# Shaping a minibinder for an AraC family regulator

A surface that mixes oily side chains with arginines, histidines and exposed backbone poses a chemical problem: a binder must cover the nonpolar parts without leaving the polar groups beside them cut off from water and unpaired. The site considered here is such a surface, formed by helices and loops of an AraC family transcriptional regulator from Enterobacteriaceae.

Target sequence: MKISAAKPPTSSPAAWSSLPIATGGQAQQVLRPVARSRESLRLGQLFDYLHQHLAASHTVASLAQRAGMGTRTFLRRFEEATGKTPARWLLEERLLRARQHLTESTMGIDQIAERCGFASAGPLRHHFRQHFALSPLQYRKQFTPSPIAKSSQPRTIDGHSKTGRQEGR

The starting minibinder has 68 residues and three helices.

Starting sequence: SLEELENLAGRIIFPLLEEDGVVDPGSKKGLKRALRKIKRYKKDIQKDFGVSEKEVDKVIELVKRWLQ

Modelled complex:
Amino acid sequence: MKISAAKPPTSSPAAWSSLPIATGGQAQQVLRPVARSRESLRLGQLFDYLHQHLAASHTVASLAQRAGMGTRTFLRRFEEATGKTPARWLLEERLLRARQHLTESTMGIDQIAERCGFASAGPLRHHFRQHFALSPLQYRKQFTPSPIAKSSQPRTIDGHSKTGRQEGR
Amino acid sequence: SLEELENLAGRIIFPLLEEDGVVDPGSKKGLKRALRKIKRYKKDIQKDFGVSEKEVDKVIELVKRWLQ
Repeated sequence: MKISAAKPPTSSPAAWSSLPIATGGQAQQVLRPVARSRESLRLGQLFDYLHQHLAASHTVASLAQRAGMGTRTFLRRFEEATGKTPARWLLEERLLRARQHLTESTMGIDQIAERCGFASAGPLRHHFRQHFALSPLQYRKQFTPSPIAKSSQPRTIDGHSKTGRQEGR
Repeated sequence: SLEELENLAGRIIFPLLEEDGVVDPGSKKGLKRALRKIKRYKKDIQKDFGVSEKEVDKVIELVKRWLQ
């Protein structure tokens, strides 16, 4: 597992992602292309739901109910499937959505925070920096494909030009 | 520094909310709940996280700003 801060997270902790046949609906699909169990199917549907409603308010209780499980079973199954608690998982998915917005749109950091379910730019900036080791603004400057941005914003790690940094929000 | 204060705030907030089954620690609802818990349990937070009352007060003010 790489811990490089510049690389987006690619996998759960090894113990979770290395469970040979228990993670997600695909782990036990060596020779079974259909859904593996009712619980695996319900959990897969929950992940789809969460990706469509990342910014909405959720609780352990509401997620367990949607998955058709008691709270204790839900927490266990969720951690087995993802290697994370639901809170950690939701936070990281929201951060990935914010990262996508940073490079695929021109929305300001405040707008991105709101769309991803953060209270404001403050908590987004904090959690983003903790997870990716760059601020959202730094990430946008470094990784945005930009056909016209080169008129004033060179590639920051290249050093080919001497441009002033703008301290954006 | 602000970054150090933000890091401290995150270290305090996330475990508090996870104890309550709250799954959205950076959200408005989550931060409002965290703020209430930090104010109510200031002494326990000082002890559990090894921080001074002044540091807890700074975290409270930061969270208030995050909610604005």

All structures, and all verdicts on whether a swap helps, harms or preserves binding, are computed rather than measured. Each design is built on the best design so far, and every swap is in the binder.

## 1. Proline 25 to valine

Swapping proline 25 to valine is predicted to strengthen binding to the target. Pro25, in the loop after the binder's first helix, has no consistent partner, and valine only grazes target Ala87, Leu91, Arg94 and His127. Next door, however, binder Asp24 gains hydrogen bonds to target Ser57 and the backbone of His58. Removing proline's rigid ring may let the loop settle more closely. Val25 is carried forward.

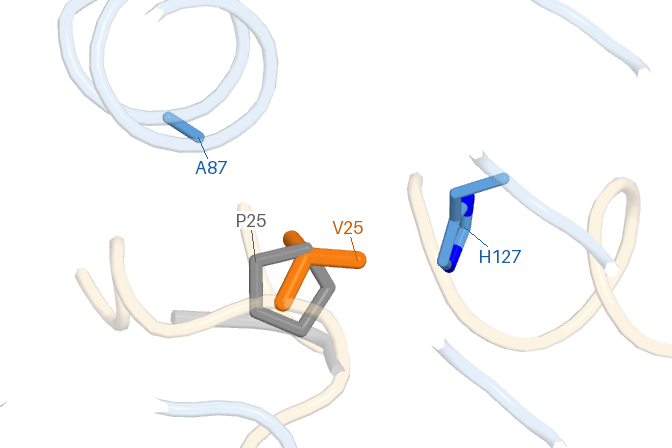
Proline 25 to valine, with the old side chain in gray, the new one in orange, and target Ala87 and His127 in blue. Each close-up shows one of several predicted models, with close polar atoms joined by dashes; some don't hold up in repeat predictions, and the text doesn't count them.

## 2. Aspartate 24 to histidine

After the swap of aspartate 24 to histidine, the binder is expected to show a large loss in affinity relative to the best design so far. Besides its hydrogen bonds, Asp24 forms a salt bridge with target Arg94. Histidine still rests against target Ser57 and His58, but trades these polar links for a hydrogen bond to the Ala56 backbone. A compact carboxylate seems to suit this spot better than a ring, and Asp24 stays.

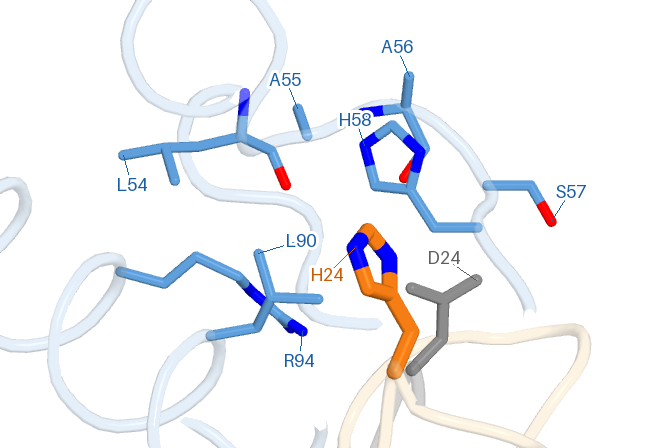
Aspartate 24 to histidine, with target Ala56, Ser57, His58 and Arg94.

## 3. Glycine 21 to alanine

The predicted affinity of the glycine 21 to alanine variant comes out behind that of the best design so far. In the binder's loop, Gly21 makes a backbone-to-backbone hydrogen bond with target Val60. Alanine touches that valine but loses the bond. Glycine allows backbone angles that other residues resist, and the pairing may depend on them. Gly21 is retained.

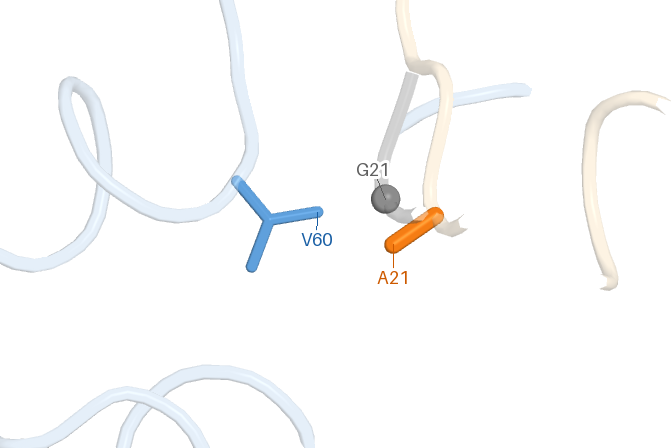
Glycine 21 to alanine, beside target Val60.

## 4. Leucine 31 to isoleucine

One would expect the leucine 31 to isoleucine variant to bind more weakly than the best design so far. Both side chains reach from the binder's second helix to target Pro123, so the contacts do not explain the loss. Isoleucine branches nearer the backbone and may fit this helix less comfortably. Leu31 remains.

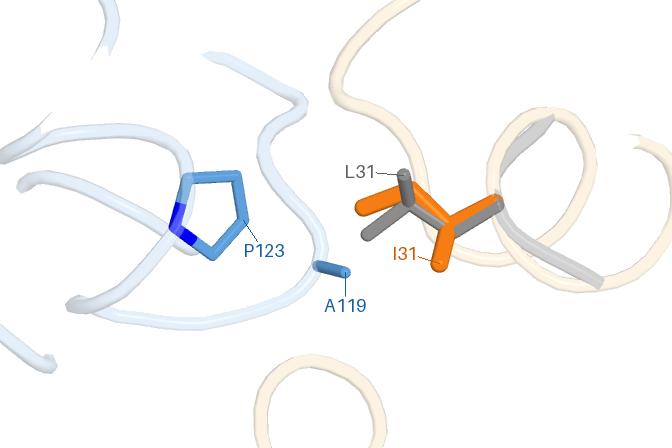
Leucine 31 to isoleucine near target Ala119 and Pro123, with the old binder laid onto the new pose.

## 5. Glutamate 3 to lysine

With glutamate 3 changed to lysine, the modelled binder engages the target about as tightly as the best design so far does. Either residue, near the start of the first helix, lies against target Arg129 without a salt bridge. Since even a charge reversal makes little difference, charge appears unimportant here. The swap is not kept.

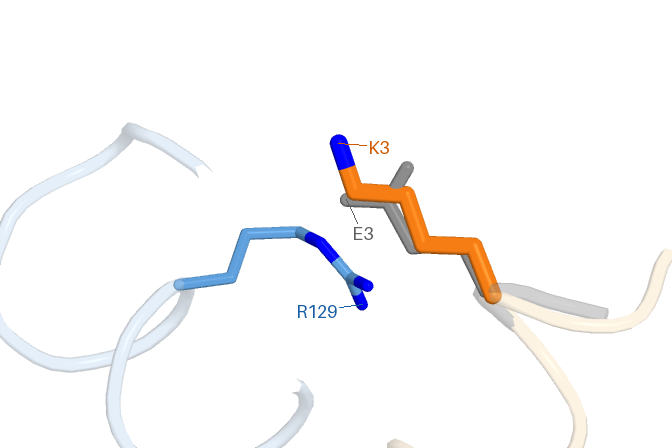
Glutamate 3 to lysine, beside target Arg129.

## 6. Valine 23 to tyrosine and tryptophan 66 to tyrosine

For valine 23 to tyrosine together with tryptophan 66 to tyrosine, predicted affinity is far lower than for the best design so far. Beforehand, binder Val23 nestles among target His58, Thr59, Val60, Pro86, Ala87 and Leu90, while Trp66, on the binder's third helix, covers target Gly122, Pro123 and His126. The variant cannot be placed reliably on the target. Tyrosine may overfill valine's niche, but either swap could be responsible, and both are dropped.

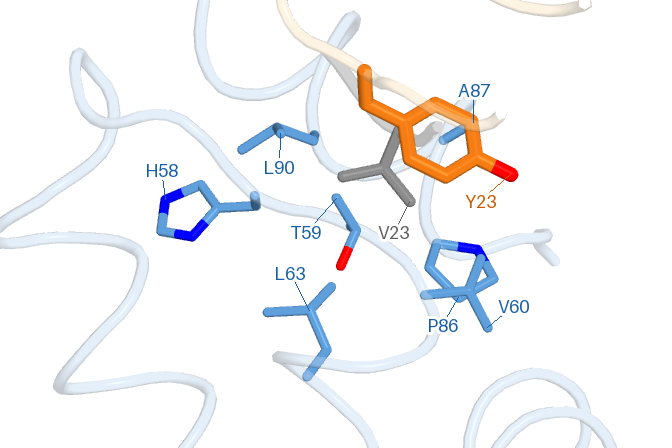
Valine 23 to tyrosine, with target His58, Val60, Pro86 and Leu90.

## 7. Glutamate 6 to methionine and aspartate 24 to asparagine

Swapping glutamate 6 to methionine and aspartate 24 to asparagine is predicted to weaken binding greatly. On the first helix, methionine keeps glutamate's contact with target His126 but gives up its salt bridge to Arg129. In the loop, asparagine hydrogen-bonds to the backbone of target Ala56 and His58, but lacks the bond to Ser57 and the bridge to Arg94. Losing both charges is a plausible cause, though their shares cannot be separated. Neither swap is kept.

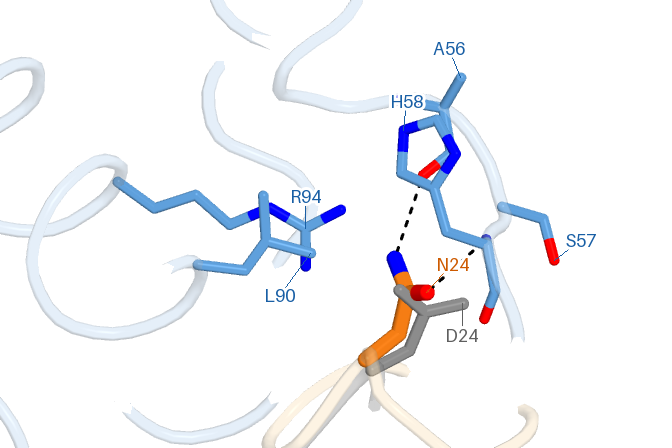
Aspartate 24 to asparagine, with target Ala56, Ser57, His58 and Arg94.

## 8. Leucine 31 to phenylalanine

After the swap of leucine 31 to phenylalanine, computed affinity falls far below that of the best design so far. Leucine meets target Pro123, whereas the phenylalanine variant yields no trustworthy arrangement to inspect. Taken with the isoleucine result, this suggests that the position needs a particular shape as well as a nonpolar side chain. Leu31 stays.

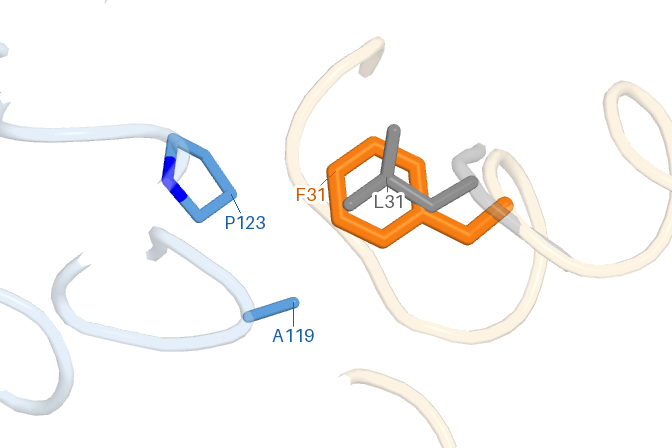
Leucine 31 to phenylalanine, with target Ala119 and Pro123.

## 9. Glutamate 6 to aspartate

Set against the best design so far, the glutamate 6 to aspartate variant comes out behind in predicted affinity. Aspartate preserves the charge and the contact with target His126, yet the salt bridge to Arg129 disappears. Being one methylene shorter, it probably lacks the reach. Glu6 is retained.

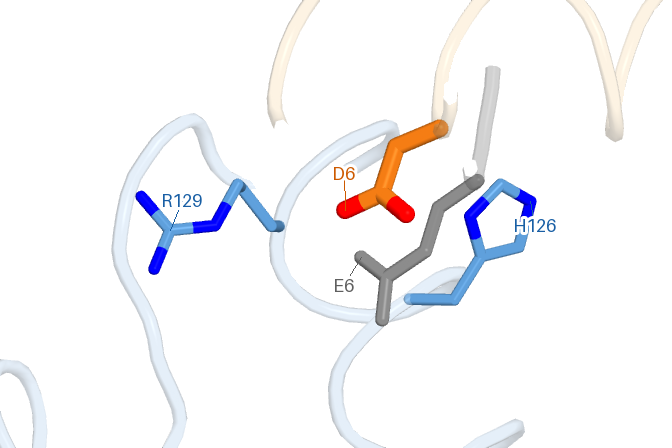
Glutamate 6 to aspartate, with target His126 and Arg129.

## 10. Glycine 10 to glutamate

One would expect the glycine 10 to glutamate variant to bind more tightly than the best design so far. Gly10, in the binder's first helix, only brushes target His126. Glutamate hydrogen-bonds to that histidine, forms a salt bridge with target Arg88 and leans against His127. The gain plausibly comes from filling a gap with complementary polar groups, and glutamate also favors a helix more than glycine does. Glu10 is carried forward.

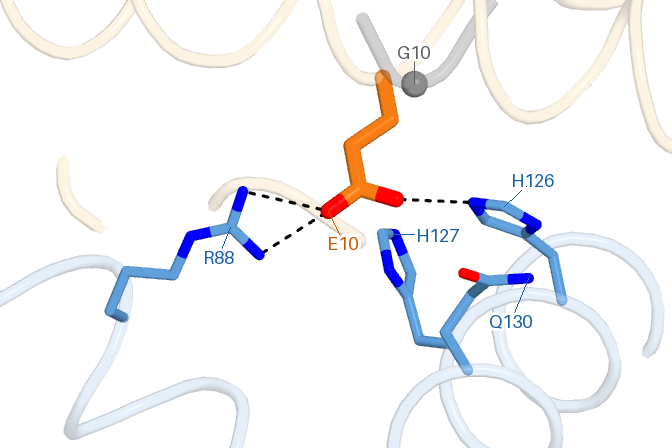
Glycine 10 to glutamate, with target Arg88, His126, His127 and Gln130.

## 11. Tryptophan 66 to phenylalanine

With tryptophan 66 changed to phenylalanine, the modelled binder engages the target far less tightly than the best design so far does. The backbone hydrogen bond with target Ser120 survives, as do contacts with Gly122 and Pro123, but the smaller ring no longer reaches His126. Binder Glu6 gains a hydrogen bond to that histidine without making up the loss. Tryptophan's broad double ring seems to matter, and it stays.

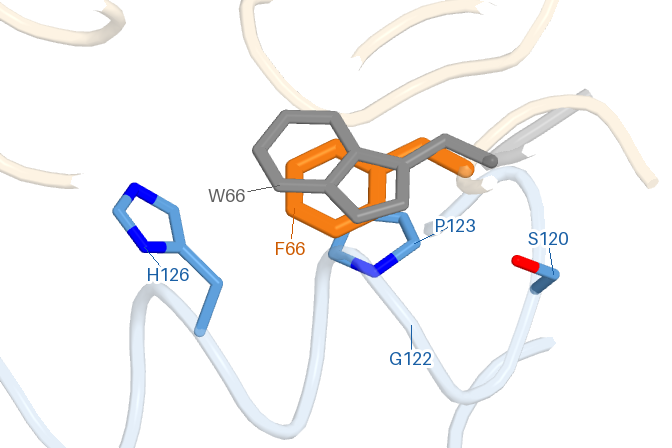
Tryptophan 66 to phenylalanine, with target Ser120, Gly122, Pro123 and His126.

## 12. Glutamate 10 to asparagine

For glutamate 10 to asparagine, predicted affinity is much lower than for the best design so far. Shorter and neutral, asparagine merely rests against target His126, losing the hydrogen bond to it, the Arg88 salt bridge and the His127 contact. Binder Glu18 also parts from target Ala87. The earlier gain therefore seems to depend on glutamate's length and charge, beyond simply replacing glycine. Glu10 remains.

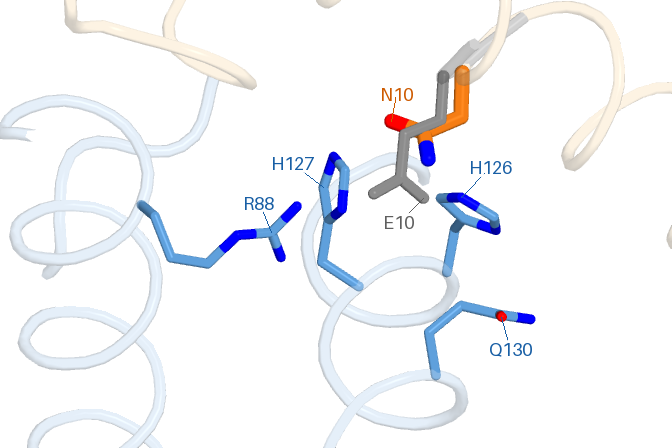
Glutamate 10 to asparagine, with target Arg88, His126, His127 and Gln130.

## 13. Glutamate 6 to threonine

Swapping glutamate 6 to threonine is predicted to weaken binding sharply. Threonine stays against target His126 and adds a hydrogen bond to it, but forfeits the Arg129 salt bridge. It is short, uncharged and branched in a way that helices disfavor, which together may explain why it costs more than aspartate did. The swap is discarded.

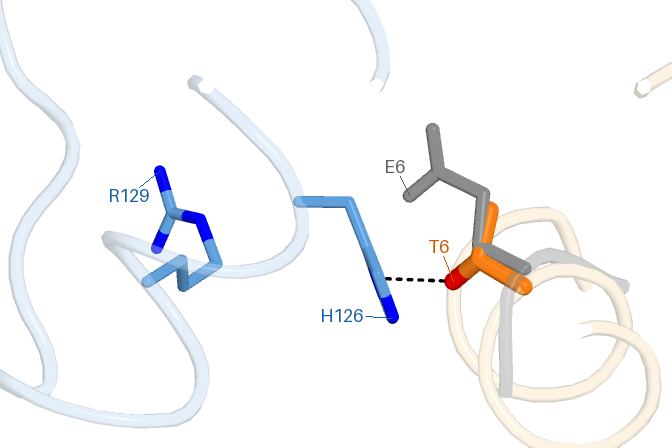
Glutamate 6 to threonine, with target His126 and Arg129.

## 14. Valine 22 to isoleucine and glycine 26 to methionine

After swapping valine 22 to isoleucine and glycine 26 to methionine, the binder is expected to gain affinity over the best design so far. Both lie in its loop. Val22 skims target Ala87, and isoleucine adds only a light touch on His58. Methionine keeps glycine's backbone pairing with target Ala119 and lays its flexible, nonpolar side chain against Phe118, Pro123 and His127.

Nearby, binder Val23 gains a backbone pairing with target His58 while leaving Ala87, and binder Leu31 meets target Ala119. Binder Asp24 loses its salt bridge to target Arg94, so that bridge appears dispensable in this setting. The contacts point toward methionine, but neither swap is tested alone, so the gain belongs to the pair. Both are carried forward.

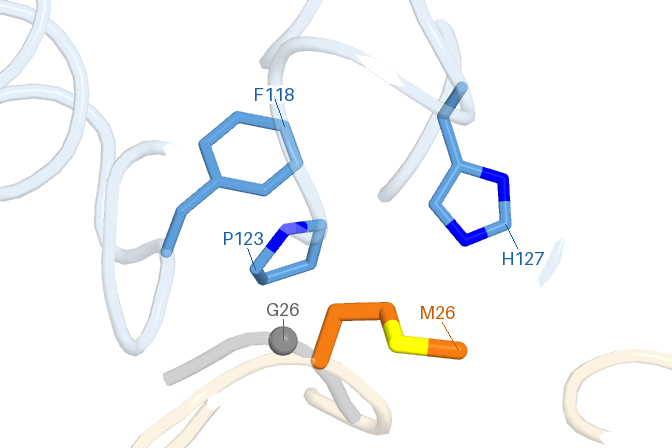
Glycine 26 to methionine, with target Phe118, Pro123 and His127.

## 15. Tyrosine 41 to serine

The computed affinity of the tyrosine 41 to serine variant comes out about even with the best design so far. Neither residue, on the binder's second helix, makes lasting contact with the target, which probably explains why a whole ring can go with so little effect. The swap is not kept.

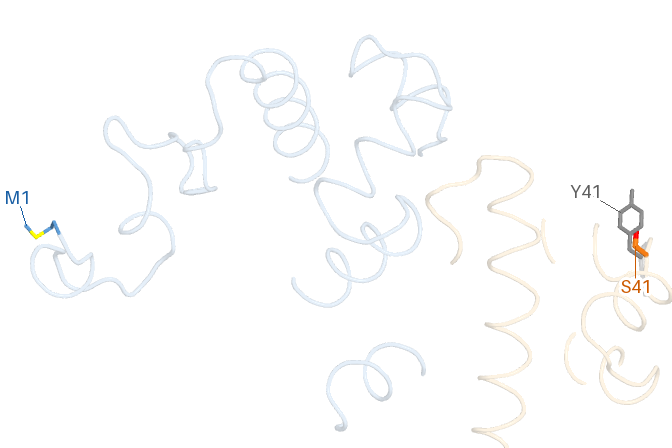
Tyrosine 41 to serine, with target Met1.

## 16. Glutamate 19 to aspartate and aspartate 48 to asparagine

One would expect the variant combining glutamate 19 to aspartate and aspartate 48 to asparagine to bind about as tightly as the best design so far. These positions, on the first and second helices respectively, have no regular target partner before or after. Shortening or neutralizing an acid seems to matter little in such places. Neither swap is adopted.

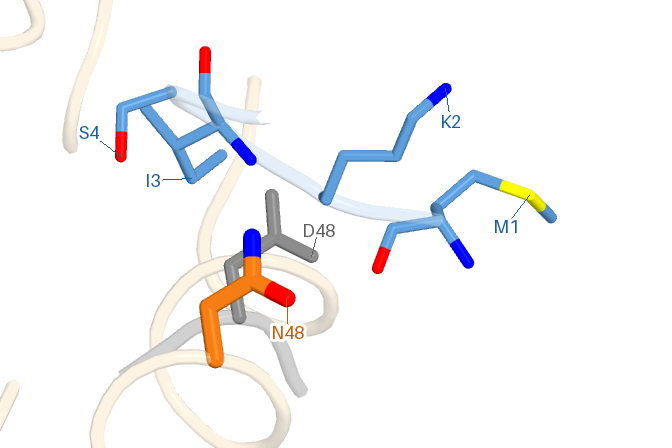
Aspartate 48 to asparagine, with target Met1, Lys2, Ile3 and Ser4.

## 17. Proline 15 to glutamine

With proline 15 changed to glutamine, the binder is predicted to hold the target about as tightly as the best design so far does. This first-helix position stays out of sustained contact either way. Elsewhere, binder Glu6 gains a hydrogen bond to target His126 while binder Met26 loses touch with target Phe118, shifts that may offset each other. Pro15 stays.

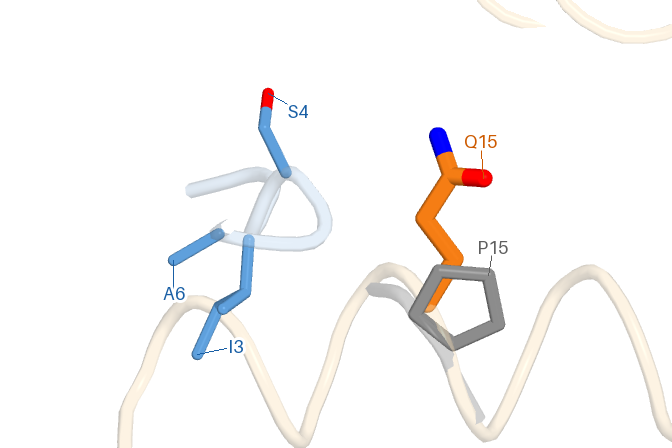
Proline 15 to glutamine, with target Ile3, Ser4 and Ala6.

## 18. Phenylalanine 14 to lysine and valine 23 to alanine

For phenylalanine 14 to lysine with valine 23 to alanine, predicted affinity is lower than for the best design so far. Phe14, on the binder's first helix, sits against target Ala87, Arg88 and Leu91, whereas lysine only grazes Leu91 and His127. Alanine keeps valine's links to target His58 and Thr59 but misses Val60, Leu63, Pro86 and Leu90.

Binder Glu10 also loses its bridge to target Arg88, and binder Glu18 its hydrogen bond to target Thr85. Poorer nonpolar coverage probably contributes, though the loss cannot be assigned to either swap. Both are dropped.

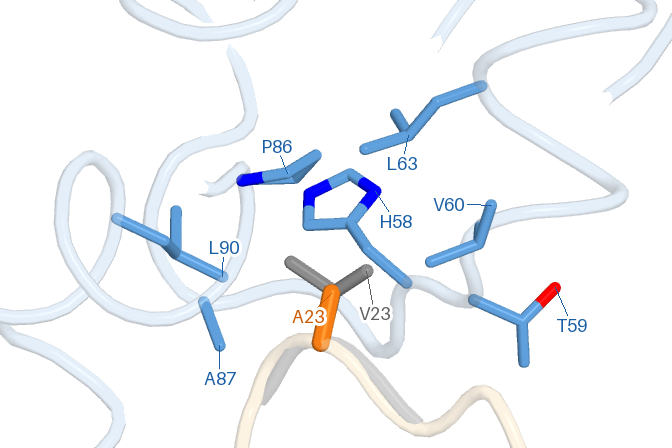
Valine 23 to alanine, with target His58, Thr59, Val60, Leu63, Pro86 and Leu90.

## 19. Lysine 37 to serine

Swapping lysine 37 to serine is predicted to leave binding essentially unchanged. Neither side chain has a persistent target partner at this second-helix position, so there is apparently little to gain or lose. Lys37 is retained.

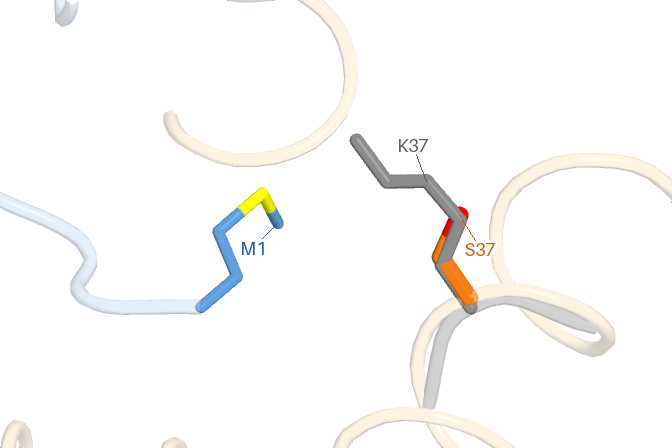
Lysine 37 to serine, with target Met1.

## What this target wants from a binder

The best design overall is design 14, which carries proline 25 to valine, glycine 10 to glutamate, valine 22 to isoleucine and glycine 26 to methionine. Its predicted binding is far better than the starting design's, and its interface is modelled with confidence.

Final sequence: SLEELENLAERIIFPLLEEDGIVDVMSKKGLKRALRKIKRYKKDIQKDFGVSEKEVDKVIELVKRWLQ

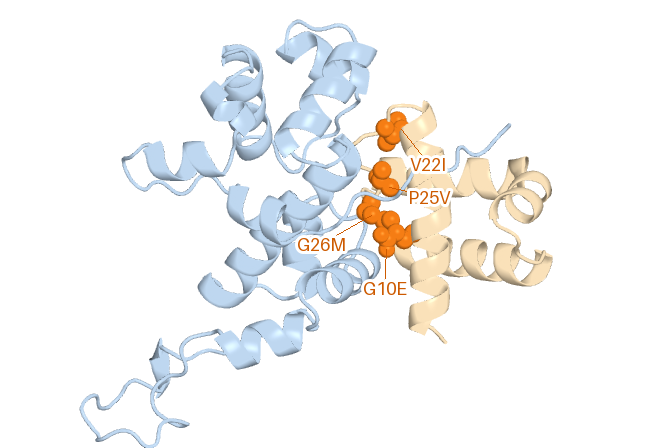
The whole final complex, with the target in pale blue, the binder in pale orange and the side chains that differ from the start as orange spheres.

On the binder's first helix, the predictions favor long acidic side chains at positions 6 and 10. Glu10 pairs with target Arg88 and His126. Binder Glu6 outperforms the shorter replacements, although its bridge to target Arg129 is absent from the final model. Binder Phe14 supplies nonpolar cover beside them.

In the binder's loop, they favor glycine at 21 for backbone pairing, aspartate at 24 for hydrogen bonding, valine over proline at 25, and Ile22 together with Met26. Val23 fills a largely nonpolar niche, though it and Phe14 are tested only in paired swaps. Around target Ala119 to His126, the favored binder residues are leucine at 31 and tryptophan at 66.

The predictions argue against shortening or neutralizing the acids at 6 and 10, putting a ring at 24, reshaping Leu31 or shrinking Trp66. The swaps tried at binder positions 3, 15, 19, 37, 41 and 48 change little, whereas at the heart of the interface even a close chemical relative can cost predicted affinity.